Design review: a 70-residue minibinder for the PhnB protein of Verrucomicrobiales

The surface to be covered is a greasy patch with a charged rim. One face of a helix, the edge of a strand and several loops meet there, and the target is the PhnB protein from Verrucomicrobiales, possibly one domain of it.

Target sequence: MSTSTTPIYVPVGYRSITPSLTVKDASVALKFYEAAFGAVLGLRLTDPQTGGVAHAEFRIGDSTLMISDEYPGYQCWAPEVGKGGLFMIYVPDVDAAFQKALKVGAFEVQGPADQFYGDRTARVNDPFGYRWTLAQRVKDVSEAEMTRLMAKWQAA

The greasy part is made of V28, F32 and A35 on the helix, V104 on a second helix, F107 and V109 on the strand, and V81, P127 and F128 in loops. Around it sit the positive K24, K31, K103 and R131 and the negative E80 and E108. A good partner therefore has to offer hydrophobic side chains in the middle and polar or charged ones at the edge. The structures and the changes in binding described here are all a model's predictions; nothing has been measured.

Starting binder: QRASRYSLTELAQRAREQSDDDEEVFRILEAYLREVLKDQGIKKSDESIRRQVKNFLKFLFGEDFLAELQ

The two are predicted to dock like this:
């Protein structure tokens, strides 16, 4: 059997979009994400000049993210606290995940609550400038029902 | 050149470099977090802020942070 191995253009374990985070101390951030969100740490490339993280990868669930220390020469800067990107993590138990994040020093923005669109959500900010919604699908809400509920919610 | 702010990690490490007193390090971070939250219009109770700062400092410096001071 003849095999010709041309790589699939998206590497195994990646999706078409991979978030890339810049933080001021990626070594600490990686440990924080492991403790807070159950991140599985992967590739880590150290900058030999600074000892910092030039590039690293971690996985939360089925999703890969990249992270590095600041690199101003390539216009990569950490966000101000609370100003970074907003990500959603689907978890099996939002209440437990929320408490786990708070235990390691995530900042509470909103405690767990059921939303009209069928998710139970909680929100935290991390110490590195990024925002995270922890979410759990707890009810299926049709698109038509969601539209109706949204109009009713805004009118209230 | 853009003016930079300390991350909470940088502030904690700098405060630790200047003081062996856990409570002083804790108060410095608490004050900074209050200022950040005020700038962002986020209202949190004193207890919530203190709990979050304590949890993060324990994550950084170990579970015995503040346990050595009476």
């Amino acid at each position: 059997m003849s095999t010709s191995t041309t790589p699939i253009y998206v590497p195994v374990g990646y999706r078409s979009i991979t978030p890339s985070l810049t933080v001021k101390d990626a070594s600490v951030a990686l440990k924080f994400y492991e403790a807070a969100f159950g991140a599985v740490l992967g590739l880590r490339l150290t900058d030999p000049q600074t000892g910092g993280v030039a590039h690293a990868e971690f996985r939360i669930g089925d999703s890969t993210l990249m992270i590095s220390d600041e690199y101003p020469g390539y216009q990569c800067w950490a966000p101000e606290v609370g100003k970074g990107g907003l990500f959603m993590i689907y978890v099996p138990d939002v209440d437990a995940a929320f408490q786990k994040a708070l235990k390691v020093g995530a900042f509470e923005v909103q405690g767990p609550a059921d939303q009209f669109y069928g998710d139970r959500t909680a929100r935290v900010n991390d110490p590195f400038g990024y925002r995270w919604t922890l979410a759990q699908r707890v009810k299926d809400v049709s698109e038509a029902e969601m539209t109706r509920l949204m109009a009713k919610w805004q009118a209230a | 050149q853009r003016a930079s702010r300390y991350s909470l990690t940088e502030l904690a490490q700098r405060a630790r470099e200047q003081s062996d007193d856990d409570e002083e390090v804790f108060r410095i971070l608490e004050a900074y977090l209050r200022e950040v939250l005020k700038d962002q219009g986020i209202k949190k109770s004193d207890e919530s802020i203190r709990r979050q700062v304590k949890n993060f400092l324990k994550f950084l410096f170990g579970e015995d942070f503040l346990a050595e001071l009476q």

This binder has a loop at its N-terminus followed by three helices. The model does not settle on a way of docking it, so its contacts are unknown. It is the first running best.

(1) The first variant carries R2E in the N-terminal loop with E10F and Q13N in helix 1. It is predicted to be neutral, and the starting binder remains the running best. R2E reverses a charge, E10F trades an acid for a large aromatic ring, and Q13N shortens an amide. Neither binder is docked reliably, so no contact can explain the result, and opposing effects could be hidden within the group.

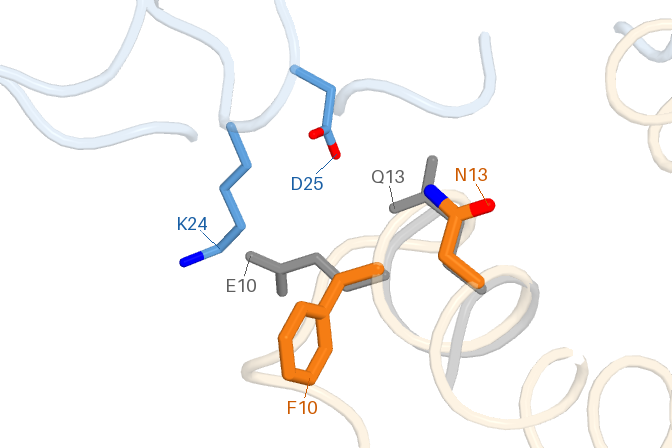
Close-up of E10F and Q13N near target residues K24 and D25, with the old side chains in gray, the new ones in orange and the target's residues in blue. Here and below, any dashes link polar atoms that lie close in one sampled model; the description keeps to bonds found in a majority of the models.

(2) L33M and V36A in helix 2 are joined with N55F in helix 3. The variant scores below the running best, which is kept. Two hydrophobic side chains are altered, V36A by losing bulk, while N55F replaces a polar amide with an aromatic ring. With no dependable docking before or after, the loss cannot be assigned to any one of the three.

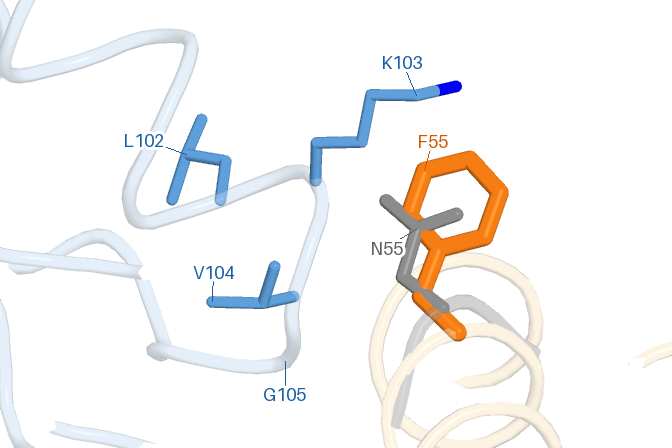
Close-up of N55F with target residues L102, K103, V104 and G105.

(3) F59T, in helix 3, is made alone. Predicted affinity is lower, and F59 stays. Threonine is much smaller than phenylalanine and partly polar, so the likely cost is lost hydrophobic surface. Whether that surface serves the target or the binder's own core cannot be told here, because neither version has a trustworthy docked position.

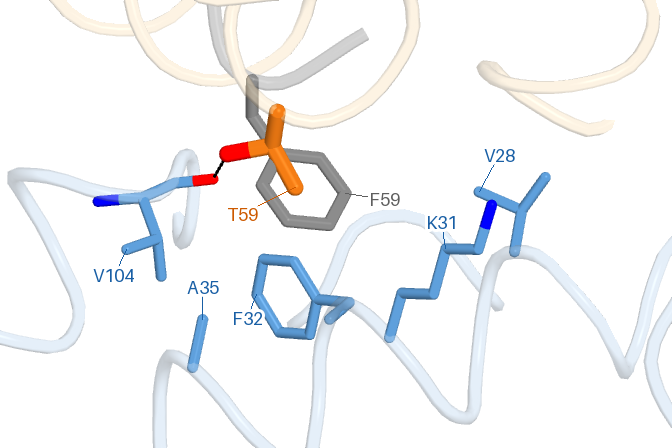
Close-up of F59T with target residues V28, K31, F32, A35 and V104.

(4) N55L, in helix 3, is also a single change. It is expected to be a weaker binder, so N55 is retained. Leucine cannot form the hydrogen bonds that asparagine can, which may be why it does poorly. N55F also sat in a lower-scoring variant, though with company; here the loss belongs to position 55 itself. The contacts remain unresolved.

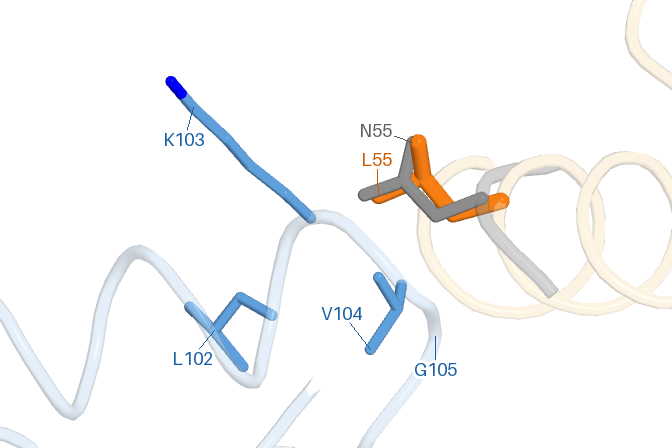
Close-up of N55L with target residues L102, K103, V104 and G105.

(5) R5M, in the N-terminal loop, swaps a long positive side chain for a long neutral one. The model expects essentially no difference in affinity, and R5 stays in the running best. The charge at this position does not appear to matter in this context, but without a reliable docked structure there is no interface in which to judge it.

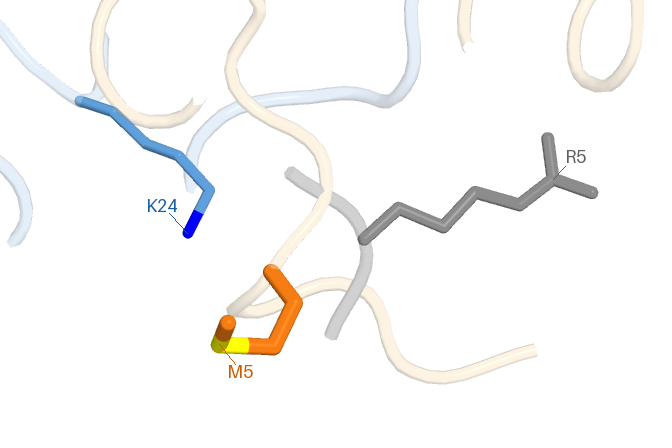
Close-up of R5M with target residue K24.

(6) L8F, at the start of helix 1, is paired with Q52S in helix 3. This variant is predicted to be strongly beneficial and becomes the running best, carrying both changes forward. The model now docks the binder with confidence. F8 lies against the target's F107 and P127, and S52 just reaches G105, A106, F107 and E108. An aromatic ring plausibly suits that greasy pair, but the two changes arrived together and the gain cannot be divided between them.

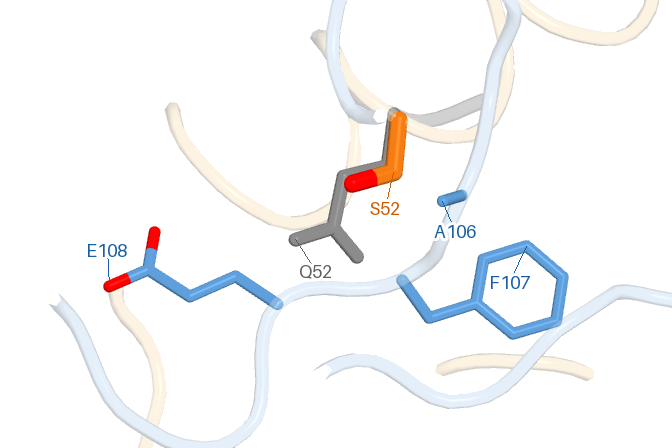
Close-up of Q52S with target residues A106, F107 and E108.

(7) S7T in the N-terminal loop, T9A in helix 1 and K44A in the loop before helix 3 are combined. The variant scores above the running best and replaces it. T7 now sits against the target's K24 and F128, where S7 only grazed K24. A9 nestles against P127 and F128 and shares a backbone-to-backbone hydrogen bond with P127. K44 gives up a salt bridge with the target's E108, but the binder's R51 forms one instead, which may soften that loss. No single change can claim the gain.

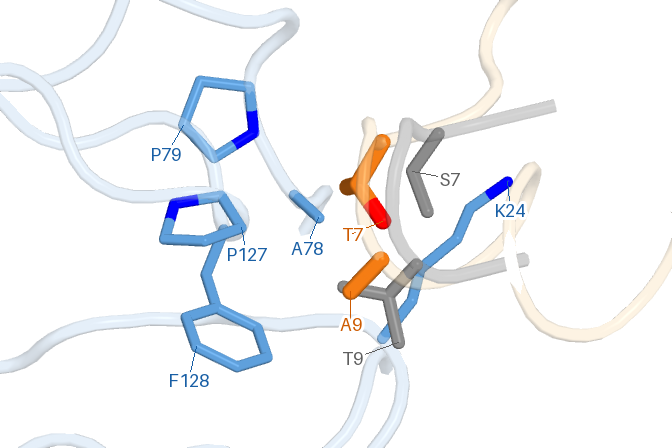
Close-up of T9A and S7T with target residues K24, A78, P79, P127 and F128.

(8) E68D shortens an acidic side chain in the C-terminal loop. It is predicted to be neutral, and E68 is kept. Neither residue has a lasting contact with the target, which fits the flat result. A hydrogen bond from the backbone of the binder's R5 to the target's K24 disappears, with no visible penalty.

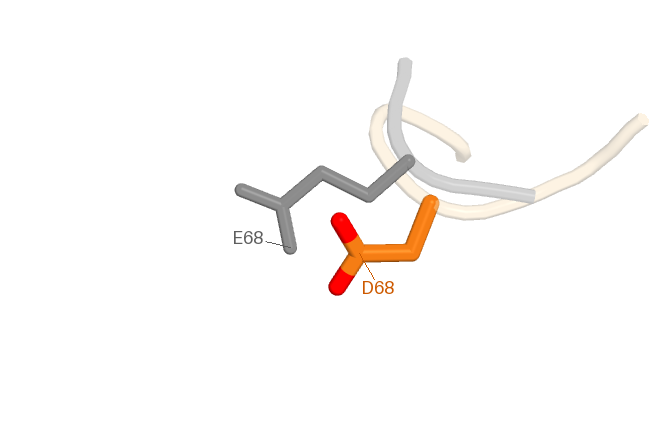
Close-up of E68D, where no target residue is close enough to be drawn.

(9) S52L, in helix 3, stands alone. It is expected to reduce affinity sharply, and S52 remains. In the running best, the side chain of S52 hydrogen-bonds to the backbone of the target's A106 and rests on F107. With leucine, the model no longer finds a docking it trusts. Leucine is bulkier and cannot make that hydrogen bond, so either property could be responsible.

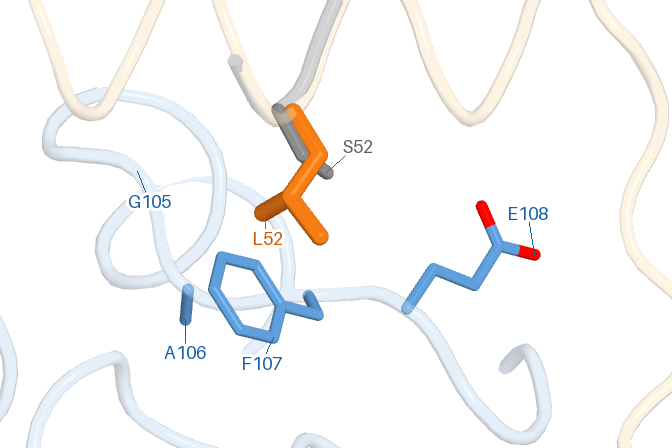
Close-up of S52L, with the variant laid onto the earlier design's pose, and target residues G105, A106, F107 and E108.

(10) S4A in the N-terminal loop, E10D in helix 1 and S48M in helix 3 are tested together. The variant scores level with the running best, which is not replaced. A4 only brushes the target's E80. D10 still lies along K24 but loses the salt bridge that E10 made, probably because its side chain is shorter. M48 settles against E108, where S48 had little contact. The hydrogen bond from S52 to A106 is also lost, so the flat result may be a balance of gains and losses.

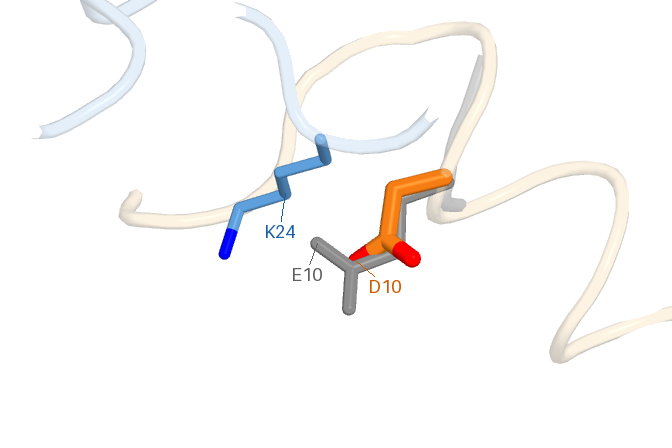
Close-up of E10D with target residue K24.

(11) Y6N in the N-terminal loop is joined with F8K in helix 1. Predicted affinity is lower, and both original residues stay. N6 touches the target as lightly as Y6 did. K8 keeps the backbone hydrogen bond with P127, and its side chain gains one to the backbone of G105, but it no longer covers F107. A charged chain is probably a poor substitute for an aromatic ring on this greasy spot, though Y6N may contribute to the loss.

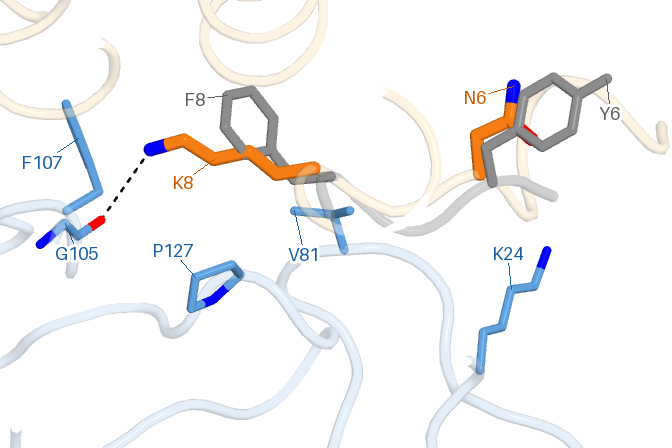
Close-up of F8K and Y6N with target residues K24, V81, G105, F107 and P127.

(12) A9W puts the largest side chain in place of one of the smallest, in helix 1. Made alone, it is predicted to be deleterious, and A9 is retained. The backbone hydrogen bond with the target's P127 survives. W9 spreads over K24, D25, V28 and F128 but leaves the face of P127 that A9 had covered. More neighbors do not mean a better predicted fit; the likeliest problem is sheer size.

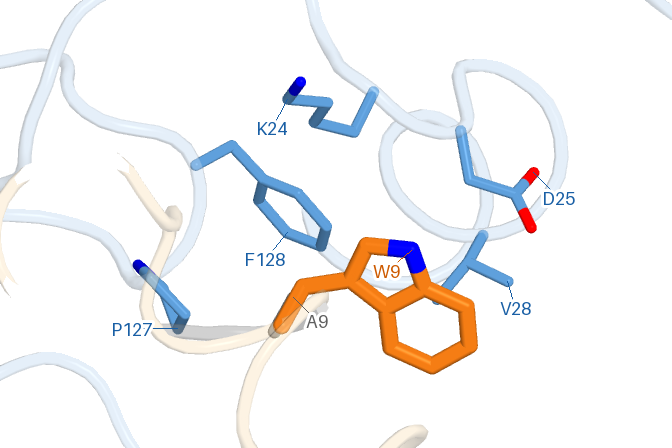
Close-up of A9W with target residues K24, D25, V28, P127 and F128.

(13) F8M in helix 1 is combined with L33Q and Q40F in helix 2. The variant scores far below the running best, which stands. M8 keeps P127 but loses both F107 and the backbone hydrogen bond. Q33 has only a faint contact with F107, where L33 had a firm one. F40 lies on V81 and K83, but the hydrogen bond from the side chain of Q40 to the backbone of V81 is gone. Weaker cover over F107 is a reasonable suspect, shared among the changes.

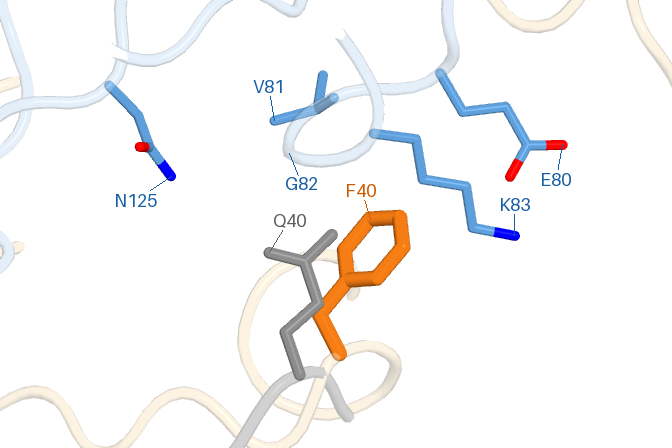
Close-up of Q40F with target residues E80, V81, G82, K83 and N125.

(14) F8L, which brings back the starting residue in helix 1, comes with L60G in helix 3. It is expected to be a much weaker binder, and the running best keeps F8 and L60. The model loses its docked arrangement. F8 had covered the target's F107 and P127, while L60 had only a slight contact with V28. Leucine lacks the aromatic ring and glycine tends to loosen helices, so either change could be at fault.

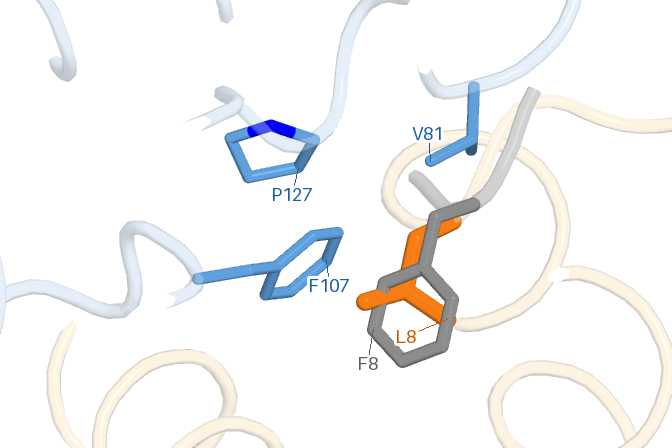
Close-up of F8L with target residues V81, F107 and P127.

(15) Q1F in the N-terminal loop joins V36W and Q40Y in helix 2. A large drop in affinity is predicted, and none of the three is adopted. F1 finds no lasting contact, just as Q1 had none. W36 keeps V81 and adds G82. Y40 moves to K83 and gives up the hydrogen bond to the backbone of V81. Two bulky rings so close together may crowd this edge, but the contacts do not show which change does the harm.

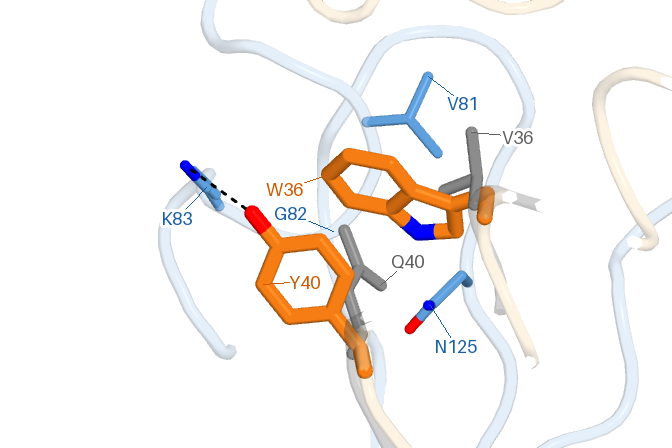
Close-up of V36W and Q40Y with target residues V81, G82, K83 and N125.

(16) I42V in the loop after helix 2 is grouped with F56Y and F59V in helix 3. The variant is predicted to be strongly deleterious, and the running best is unchanged. Before the changes, I42 meets the target's V109, F56 reaches F32, G105, P127 and F128, and F59 covers K31, F32 and V104. Afterward there is no dependable docking. Less hydrophobic bulk at 42 and 59 and an added hydroxyl at 56 are all plausible causes. The result agrees with the loss seen for F59T alone.

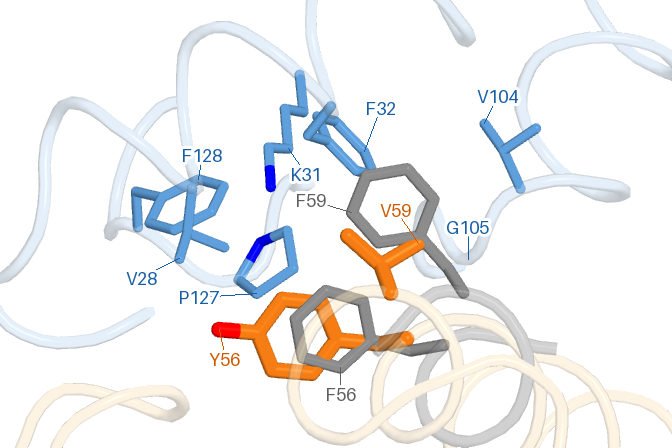
Close-up of F56Y and F59V with target residues V28, K31, F32, V104, G105, P127 and F128.

(17) L37H, in helix 2, is a single change. It is expected to enhance affinity, and H37 enters the running best. L37 had no steady partner, whereas H37 lightly touches the target's F107 and E108. A ring that is both aromatic and polar may be at ease between a greasy residue and an acidic one. The salt bridge from R51 to E108 is lost, so these modest contacts do not fully explain the gain.

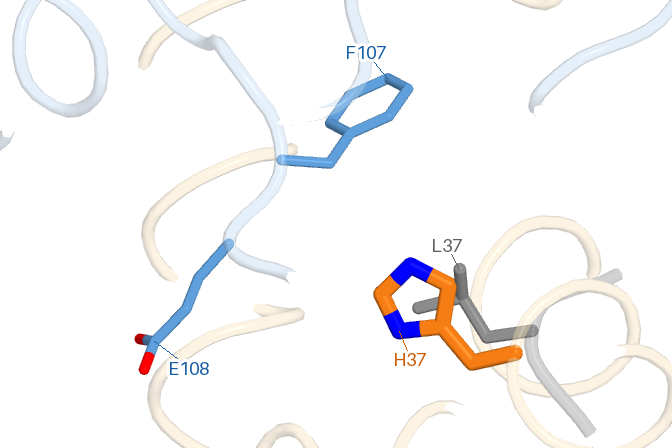
Close-up of L37H with target residues F107 and E108.

(18) L33A in helix 2 is made with I49T and V53S in helix 3. The variant is predicted to be beneficial and becomes the running best with all three changes. A33 still rests on the target's F107 despite its smaller size. T49 comes within light reach of F107, S53 sits against it, and H37 now does so more firmly. Smaller side chains may let the helices gather more closely around this ring, though the three effects cannot be separated.

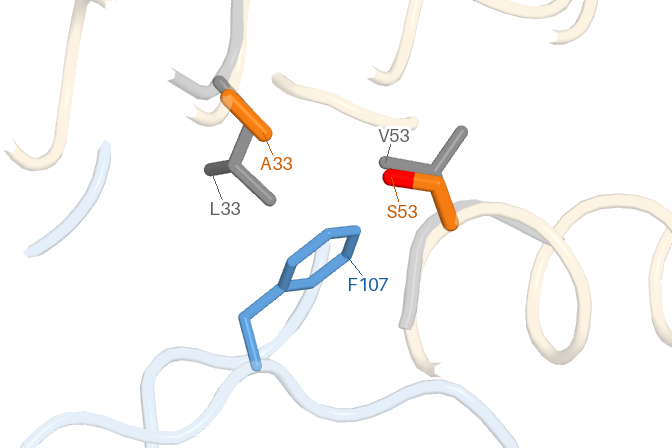
Close-up of L33A and V53S with target residue F107.

(19) A9L in helix 1 is combined with S53Q and F56V in helix 3. Predicted affinity is far lower, and all three are rejected. L9 keeps the backbone hydrogen bond with P127 but, like W9, shifts its side chain toward K24 and D25 and off P127. Q53 still meets F107. V56 loses F32 and F128, probably because it is too small to span them. A33 also loses its contact with F107. The blame stays shared.

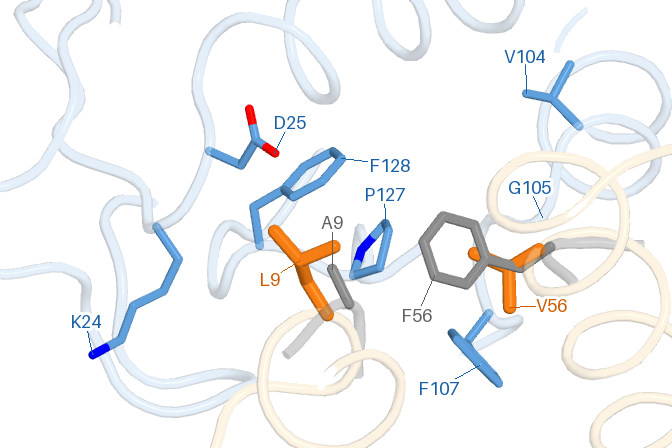
Close-up of F56V and A9L with target residues K24, D25, V104, G105, F107, P127 and F128.

The overall best is the variant with L33A, I49T and V53S, built on the changes kept before it. It is predicted to be a far stronger binder than the starting design.

Final binder: QRASRYTFAELAQRAREQSDDDEEVFRILEAYAREVHKDQGIKASDESTRRSSKNFLKFLFGEDFLAELQ

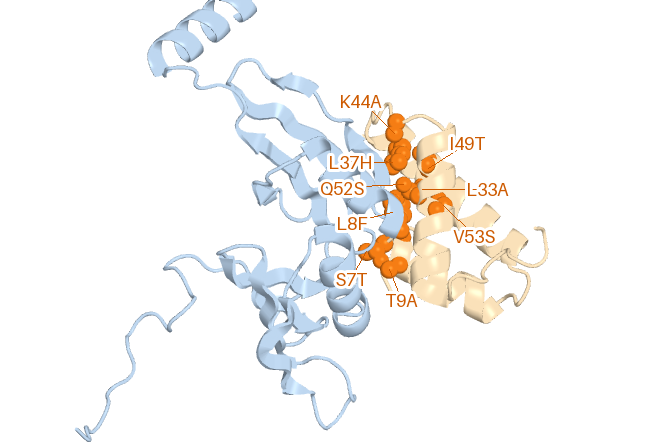
The whole final complex, with the target in pale blue, the binder in pale orange and the side chains that differ from the start as orange spheres.

What this target wants from a binder, as far as the predictions go, is first an aromatic side chain at position 8 to cover the target's F107 and P127. Leucine, methionine and lysine there all belong to lower-scoring variants, though each came with other changes. Next to it, position 9 favors something small: tryptophan alone is worse, and leucine appears in a poor group. In helix 3, F56 and F59 supply the hydrophobic bulk that meets F32 and its neighbors. F59T alone supports keeping F59, while the case for F56 rests on grouped changes.

Around F107 the predictions favor modest side chains: alanine at 33, histidine at 37 and serine at 52 and 53. Only H37 and the penalty for S52L are isolated. Polar side chains look useful where they meet the target's backbone. N55 hydrogen-bonds to L102 in the final model, and both hydrophobic replacements scored lower, one of them alone. Q40 does the same with V81, and its two aromatic replacements fell in poor groups.

Salt bridges at the rim seem less critical. Those to E108 from K44 and R51 were lost in variants that improved, and shortening E10, which pairs with K24, came at no net cost. R5 pairs with E80 in the final model, but R5M was tried only before a reliable docking existed, so its worth there remains open. The main things to avoid are bulk at positions 9 and 52, loss of the aromatic ring at 8, and trimming of F59.